The target is a bacterial endonuclease domain-containing protein.

Target sequence: MTEAERVLWEHLRAGRLGGWRFRRQHPVDRFVLDFYCPAARLAVELDGAQHHTPDGRARDTERDDWLRRRHGIRMLRFDNAKLLRQPDAVLDRIRQALDPR

Starting binder: NRENERHKREIRRGMAKFRRLLEKLRPRVEAGDEEAAREFAIAERNLNALKESKRDVEEEEAEEEEESFLARRAAQ

Folding the sequences together gives this model.
């Protein structure tokens, strides 16, 4: 588990973000999602630099499309660096996705 | 509780799936198939991630059980 993943999990575990229950390393089909909230069908993933290549972006797009079509799962992605530098901004964005109103 | 039991079932099912995939890929990896080797490494990483998820659920269950016990004692 990367440092960024540790930091985020401490904020998400045990319903700490607004009472929403997250799972870490949640299996769906052949994939394992970094963080997943079943009640909101929201997945959150932390990406390293390799995801910013054209091939990495295409694979992410195909995976995200599959998860949405087959399971109704929405995906939020953040860079590891973004989380470590601006954790409150990441948490606000996740909170907004969990409860749009 | 029911949510934790569903979660544990999903973890067990996922682990079994990745174990079967590892066994299916092993002969190809031993034969030097580079694509199979990449798939094997991914499946191995995913299996290890599910072991971590299992520990997380067990820790949450222990925390919930302790909280429930302490709440009952405080109410007496």
């Amino acid at each position: 588990m990367t440092e960024a993943e540790r930091v985020l999990w401490e904020h998400l575990r045990a319903g700490r973000l607004g009472g929403w229950r997250f799972r870490r390393q949640h299996p769906v089909d052949r994939f394992v999602l970094d963080f997943y909230c079943p009640a909101a069908r929201l997945a959150v993933e932390l990406d390293g630099a390799q995801h910013h290549t054209p091939d990495g972006r295409a694979r992410d797009t195909e995976r995200d499309d599959w998860l949405r079509r087959r399971h109704g799962i929405r995906m939020l992605r953040f860079d590891n660096a973004k989380l470590l530098r601006q954790p409150d901004a990441v948490l606000d964005r996740i909170r907004q996705a969990l409860d749009p109103r | 509780n029911r949510e934790n039991e569903r979660h544990k079932r999903e973890i067990r099912r996922g682990m079994a799936k990745f174990r079967r995939l590892l066994e299916k890929l092993r002969p190809r990896v031993e034969a030097g198939d580079e694509e199979a080797a990449r798939e094997f490494a991914i499946a191995e990483r995913n299996l290890n991630a599910l072991k971590e998820s299992k520990r997380d659920v067990e820790e949450e269950e222990a925390e919930e059980e302790e909280e429930s016990f302490l709440a009952r004692r405080a109410a007496q």

All structures and binding effects here are computed, and none is measured.

Round 1 changes binder Phe18 to Leu. The ring, on the first helix, rests against target Arg30 and Val32. The edit is predicted to hurt binding. Leu only grazes Arg30 and loses Val32, probably lacking the ring's reach.

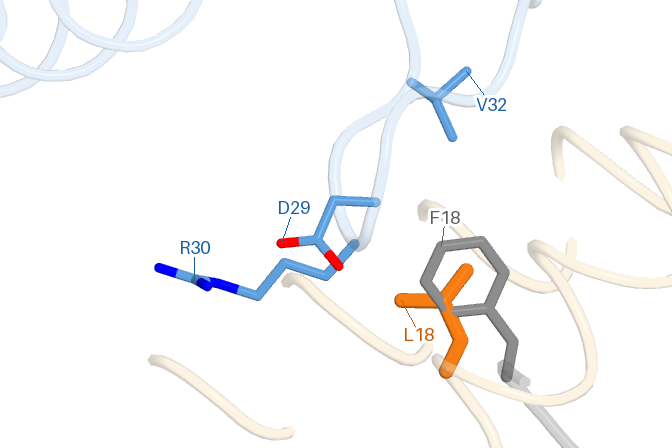
Phe18 to Leu near target Asp29, Arg30 and Val32, with the old side chain gray, the new one orange and target residues blue. Only one of the repeated predictions is pictured each time, with dashes for its possible hydrogen bonds; a bond that most other predictions lack is treated as absent in the text.

Round 2 makes Glu10 to Arg, Phe18 to Tyr and, on the second helix, Glu52 to Lys. The glutamates form salt bridges with target Arg23 and Arg24, respectively. With these edits, predicted affinity falls sharply, and the binder cannot be placed reliably. Positive charges facing arginines may be responsible, though Tyr's part cannot be separated.

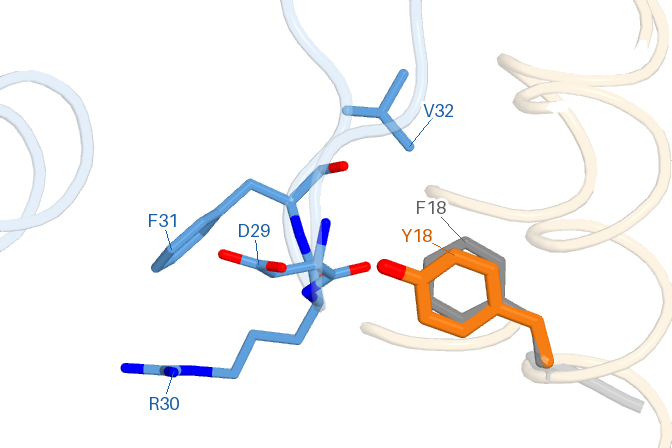
Phe18 to Tyr, overlaid on the earlier pose, near target Arg30 and Val32.

Round 3 makes Arg6 to Glu and His7 to Asn. Both sit by target Arg23, Arg6 as a nearby like charge and His7 in direct contact. The computed effect is favorable, and this becomes the working design. Asn keeps the contact, while Glu, though hardly touching, presumably relieves repulsion. Binder Asn4 gains a hydrogen bond to target Arg21, and binder Ser53 one to the target's Gln25 backbone.

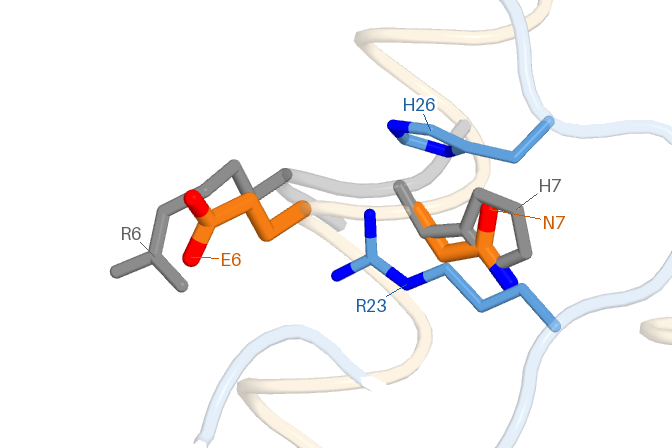
Arg6 to Glu and His7 to Asn near target Arg23 and His26.

Round 4 makes Gly14 to Ile, Glu52 to Tyr and Glu64 to Gln. Gly14 skims target Pro27, and the glutamates pair with target Arg24 and Arg21. Modelled binding is greatly reduced. Tyr and Gln find no lasting partner, Ile brushes target Arg23 and His26, and the binder shifts, losing its contacts with target Val32. Lost charge pairing and added bulk could both contribute.

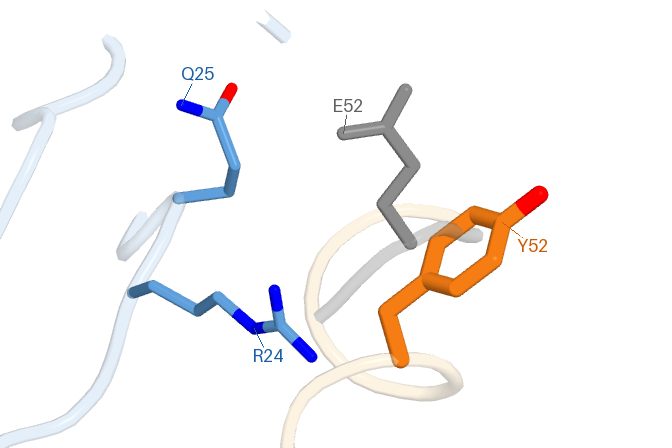
Glu52 to Tyr near target Arg24 and Gln25.

Round 5 makes Glu10 to Gln and Ser53 to Leu. Glu10 pairs with target Arg23, while Ser53 lies against target Gln25 and hydrogen-bonds to the backbone there and at Arg24. In the prediction, this seems to hurt binding badly. No dependable pose emerges. Leu has no hydroxyl and may crowd the target strand, but Gln also removes a charge.

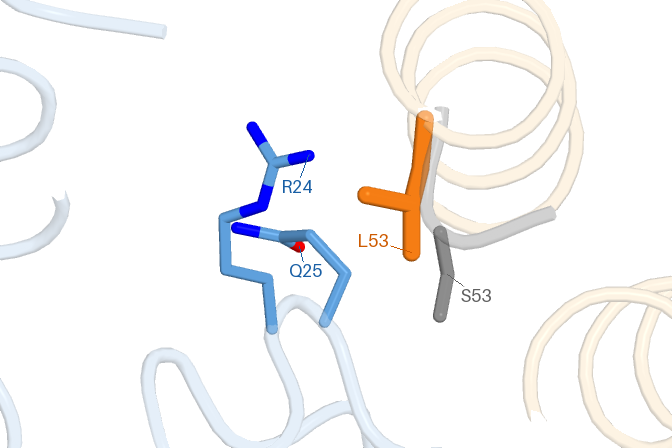
Ser53 to Leu near target Arg24 and Gln25.

Round 6 makes Glu3 to Asp, Ser53 to Asn and Glu60 to Ser. Both glutamates pair with target Arg21, Glu60 also bonds to the target's Ala14 backbone, and Ser53 holds the strand. The binder is expected to show a large loss against the working design. Asp keeps its salt bridge and Asn its backbone bonds, but Ser60 disengages, and binder Glu52 and Glu64 lose their salt bridges. Weaker charge pairing is a plausible cause.

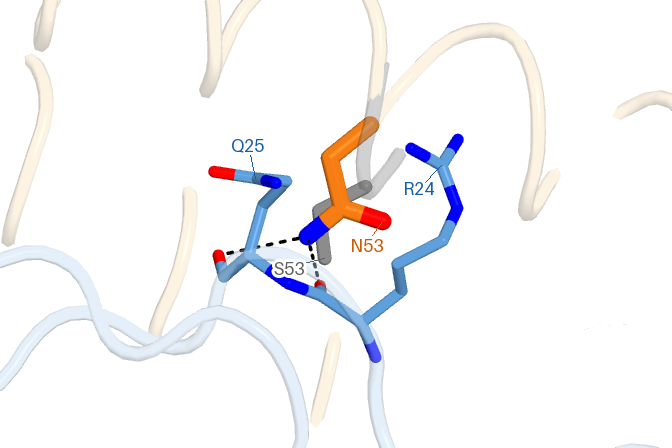
Ser53 to Asn near target Arg24 and Gln25.

Round 7 changes Asn7, which leans on target Arg23, to Tyr. The edit is computed to hurt binding severely. Tyr still meets Arg23, but the binder moves, and its Phe18 and Asn46 leave target Val32. The ring is probably too large for the original arrangement.

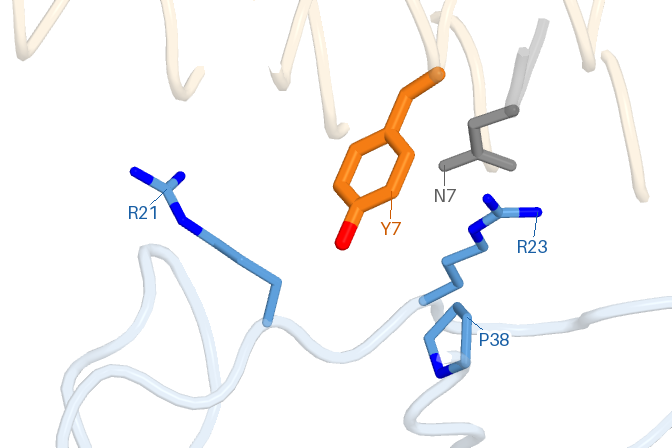
Asn7 to Tyr near target Arg21, Arg23 and Pro38.

Round 8 makes Ala49 to Val and Ser53 to Asn, both at residues lying against target Gln25. With this pair, predicted affinity falls. Val additionally reaches target Pro27, but Asn makes no backbone bonds and the pose shifts. This close approach may leave little room for two larger side chains.

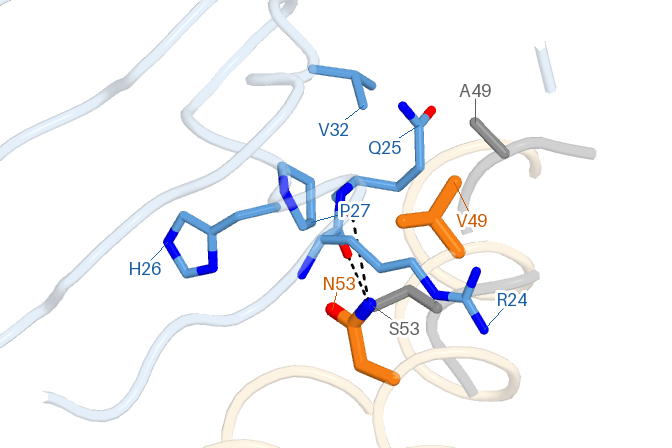
Ala49 to Val and Ser53 to Asn along target Arg24 to Pro27.

Round 9 changes Glu52 to Arg at its salt bridge with target Arg24. The modelled effect is unfavorable. The new Arg makes no stable contact, and binder Ser53 loses its bond to target Gln25. Replacing attraction with like charge is the likely cost.

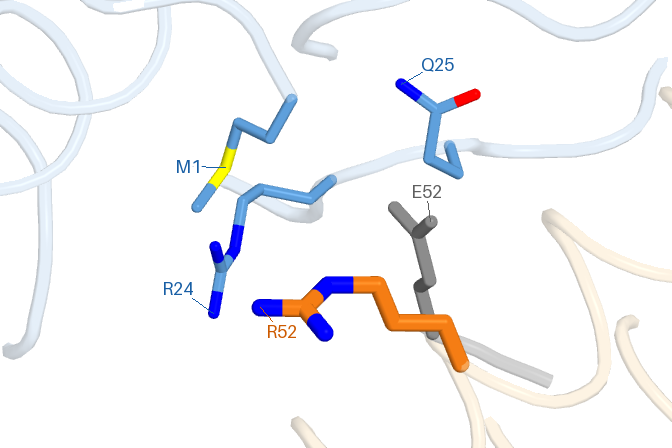
Glu52 to Arg near target Arg24 and Gln25.

Round 10 returns Asn7 to His, beside target Arg23. Predicted binding is reduced. His keeps that contact, but the hydrogen bonds gained in round 3 disappear. This isolates a preference for Asn, perhaps because its smaller side chain lets neighbors settle.

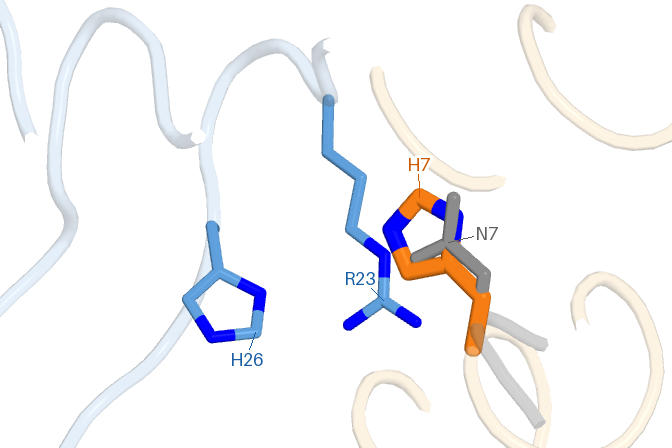
Asn7 to His near target Arg23 and His26.

Round 11 makes Leu50 to Val and Glu60 to Trp. Leu50 covers target Pro27 and Val32, and Glu60 bonds to target Arg21 and Ala14. By computation, the pair seems to hurt binding. Val retains both contacts and Trp lies against target Arg21 and Arg23, but Glu60's bonds go, as does binder Glu63's salt bridge to target Arg13. The added surface apparently does not compensate.

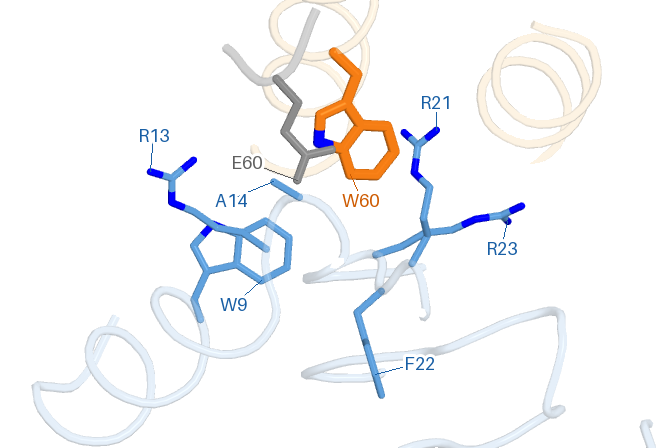
Glu60 to Trp near target Trp9, Arg13, Arg21 and Arg23.

Round 12 changes Lys17 to Leu, where Lys hydrogen-bonds to the backbone of target Asp29. The binder is expected to gain affinity, and this becomes the working design. Leu only brushes Asp29, and binder Asn4 loses its bond to target Arg21, so the contacts do not explain the gain. One less positive charge near an arginine-rich surface might help.

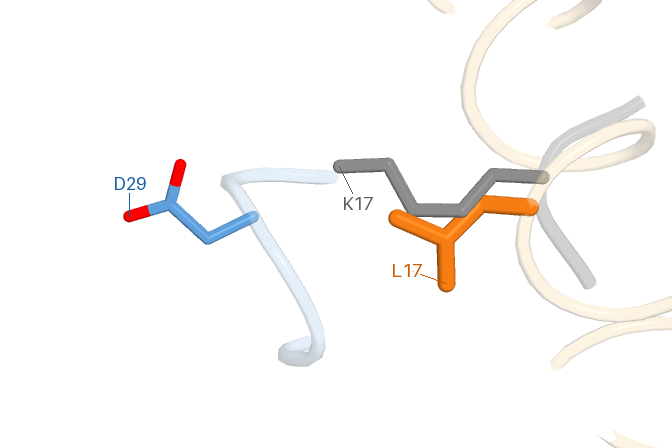
Lys17 to Leu near target Asp29.

Round 13 changes Ile11, in faint contact with target Pro27, to Val. The edit is predicted to hurt binding greatly. Val makes the same faint contact, leaving the size of the loss unexplained.

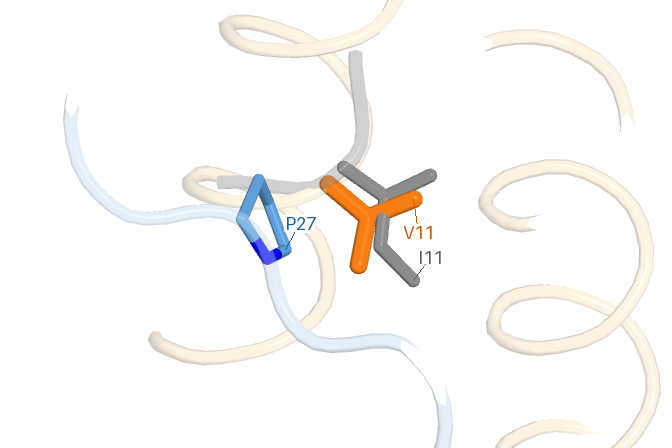
Ile11 to Val near target Pro27.

Round 14 makes Glu3 to Met, Asn4 to Asp and Ile11 to Leu. Glu3 rests on target Arg21, Asn4 grazes it, and Ile11 skims target Pro27. With these edits, computed affinity falls. Met keeps its contact, Leu stays peripheral, and Asp gains a salt bridge to Arg21, while binder Glu60 and Glu64 lose theirs. The acids may be competing for the same arginine.

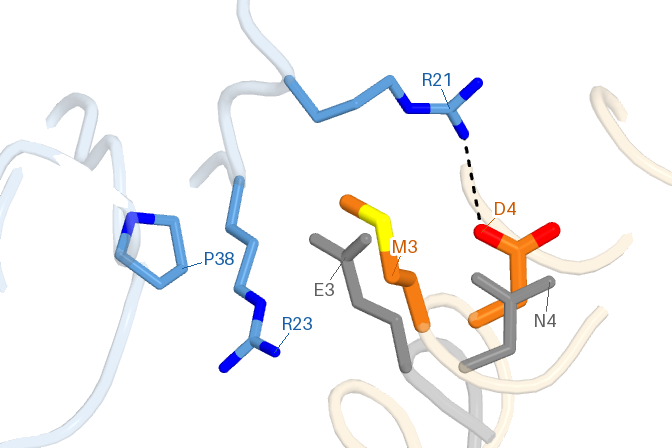
Glu3 to Met and Asn4 to Asp near target Arg21 and Arg23.

Round 15 makes Glu10 to Ala, Ile11 to Lys and Glu63 to Ile. The glutamates pair with target Arg23 and Arg13, and Ile11 lies lightly on target Pro27. The predicted effect is favorable, and all three edits enter the working design. Lys hydrogen-bonds to the backbone of target Arg24 and Gln25, taking over from binder Ser53. Ala makes only light contact, Ile63 has no steady partner, and binder Glu3 now pairs with Arg23 as binder Glu60 releases target Arg21. Lysine's long reach to backbone carbonyls may explain the gain, but no edit is isolated.

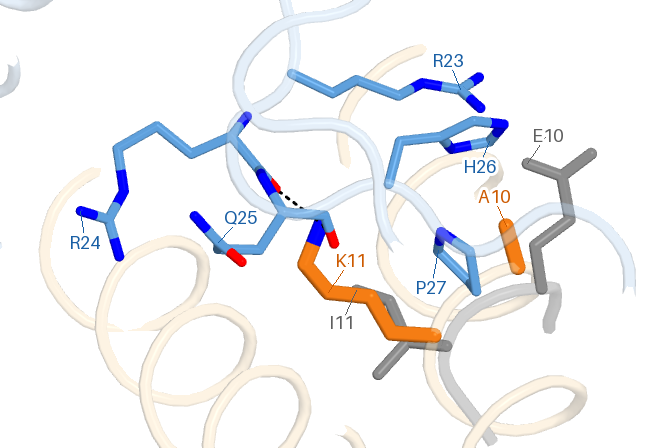
Glu10 to Ala and Ile11 to Lys along target Arg23 to Pro27.

Round 16 makes Glu3 to Leu, Asn7 to Pro and Ala49 to Val. Glu3 meets target Arg21 and Arg23, Asn7 meets Arg23, and Ala49 meets target Gln25. Modelled binding is much reduced. All three stay in contact, but position 3 loses its salt bridge, despite new ones forming elsewhere. Proline may also distort the first helix.

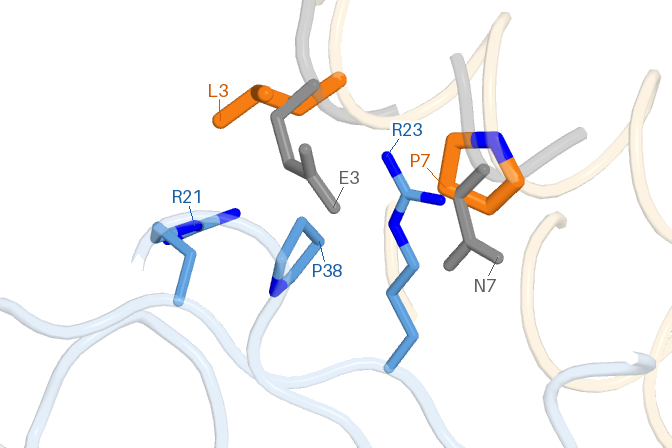
Glu3 to Leu and Asn7 to Pro near target Arg21 and Arg23.

Round 17 makes Asn7 to Ala, Leu50 to Ala and Glu60 to Arg. Asn7 contacts target Arg23, Leu50 covers target Pro27 and Val32, and Glu60 now just grazes target Trp9 and Arg13. In the model, these seem to hurt binding heavily. The binder's placement is uncertain. Lost hydrophobic cover and added positive charge are both plausible causes.

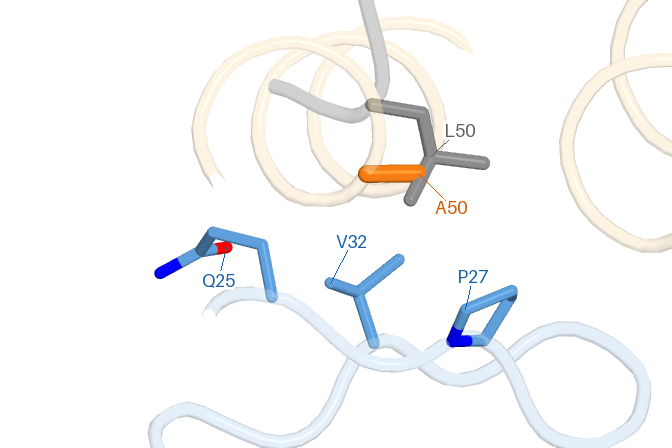
Leu50 to Ala, overlaid on the earlier pose, near target Pro27 and Val32.

Round 18 makes Asn46 to Ile and Leu50 to Val. Both old residues touch target Val32, and Leu50 also touches target Pro27. The binder is expected to show a large loss against the working design. No trustworthy pose results. Val50 kept its contacts in round 11, so Ile46 or the combination may fit poorly, although the background has also changed.

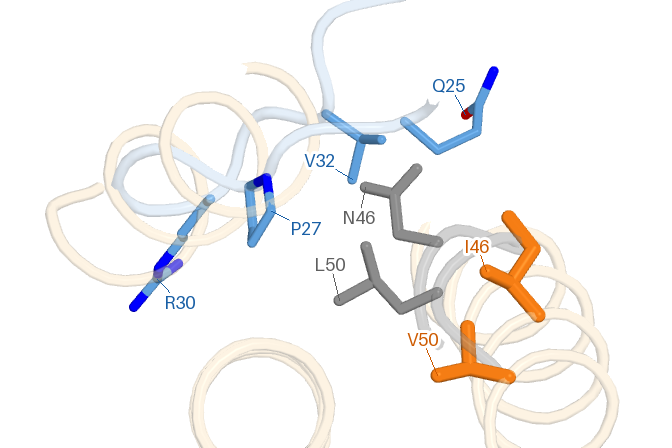
Asn46 to Ile and Leu50 to Val, overlaid on the earlier pose, near target Pro27 and Val32.

Round 19 changes Phe18, still against target Arg30 and Val32, to Ile. The edit is predicted neither to help nor to hurt appreciably, and Phe stays. Ile only skims Arg30, but binder Leu17 settles against target Asp29 and binder Ser53 regains its bond to the target's Arg24 backbone. These may offset the missing ring.

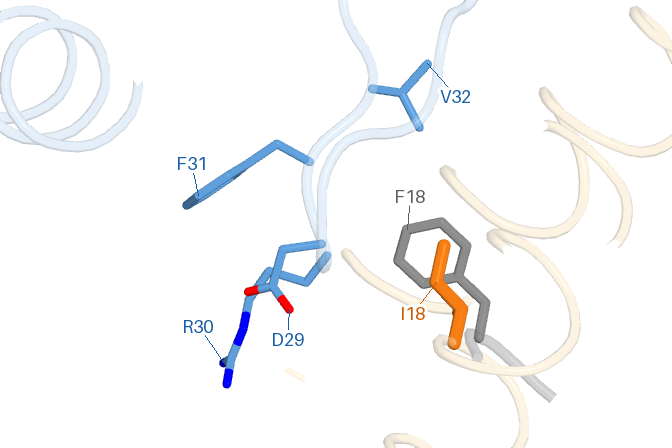
Phe18 to Ile near target Asp29, Arg30 and Val32.

The best design is that of round 15, carrying Arg6 to Glu, His7 to Asn, Glu10 to Ala, Ile11 to Lys, Lys17 to Leu and Glu63 to Ile. It is predicted to bind far better than the start, with a confidently modelled interface.

Final binder: NRENEENKRAKRRGMALFRRLLEKLRPRVEAGDEEAAREFAIAERNLNALKESKRDVEEEEAIEEEESFLARRAAQ

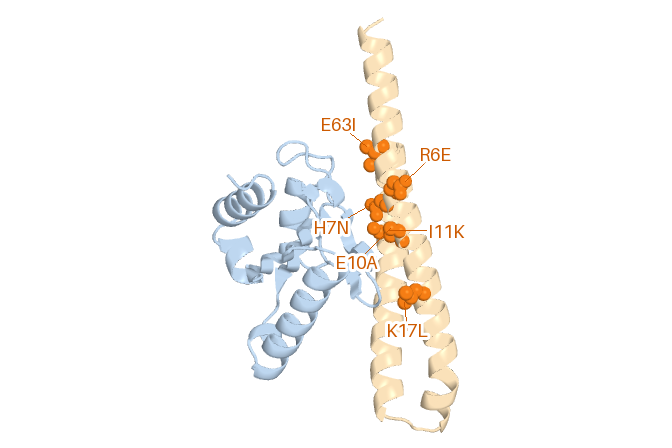
The final complex, target pale blue and binder pale orange, with side chains that differ from the start as orange spheres.

The predictions favor a binder that meets this target's arginines with acidic or modest polar side chains: Glu3 and Asn4 at target Arg21, Glu3 and Asn7 at target Arg23, and Asp56 at target Arg24. They also favor hydrogen bonds to the target's backbone at Arg24 and Gln25, supplied by binder Lys11, with small Ala49 and Ser53 lying alongside. Binder Phe18, Leu21, Asn46 and Leu50 cover the patch formed by target Pro27, Arg30 and Val32. Leu is favored at 50, while Ile can stand in at 18 in the final background.

The predictions disfavor rings at binder position 7, Val at 11 and positive charge at 52. Enlarging 49 or 53, shrinking 50 and placing proline in the first helix also look costly, though these appear only in combined edits. Not every salt bridge needs keeping, since the best design gives up those at 10 and 63.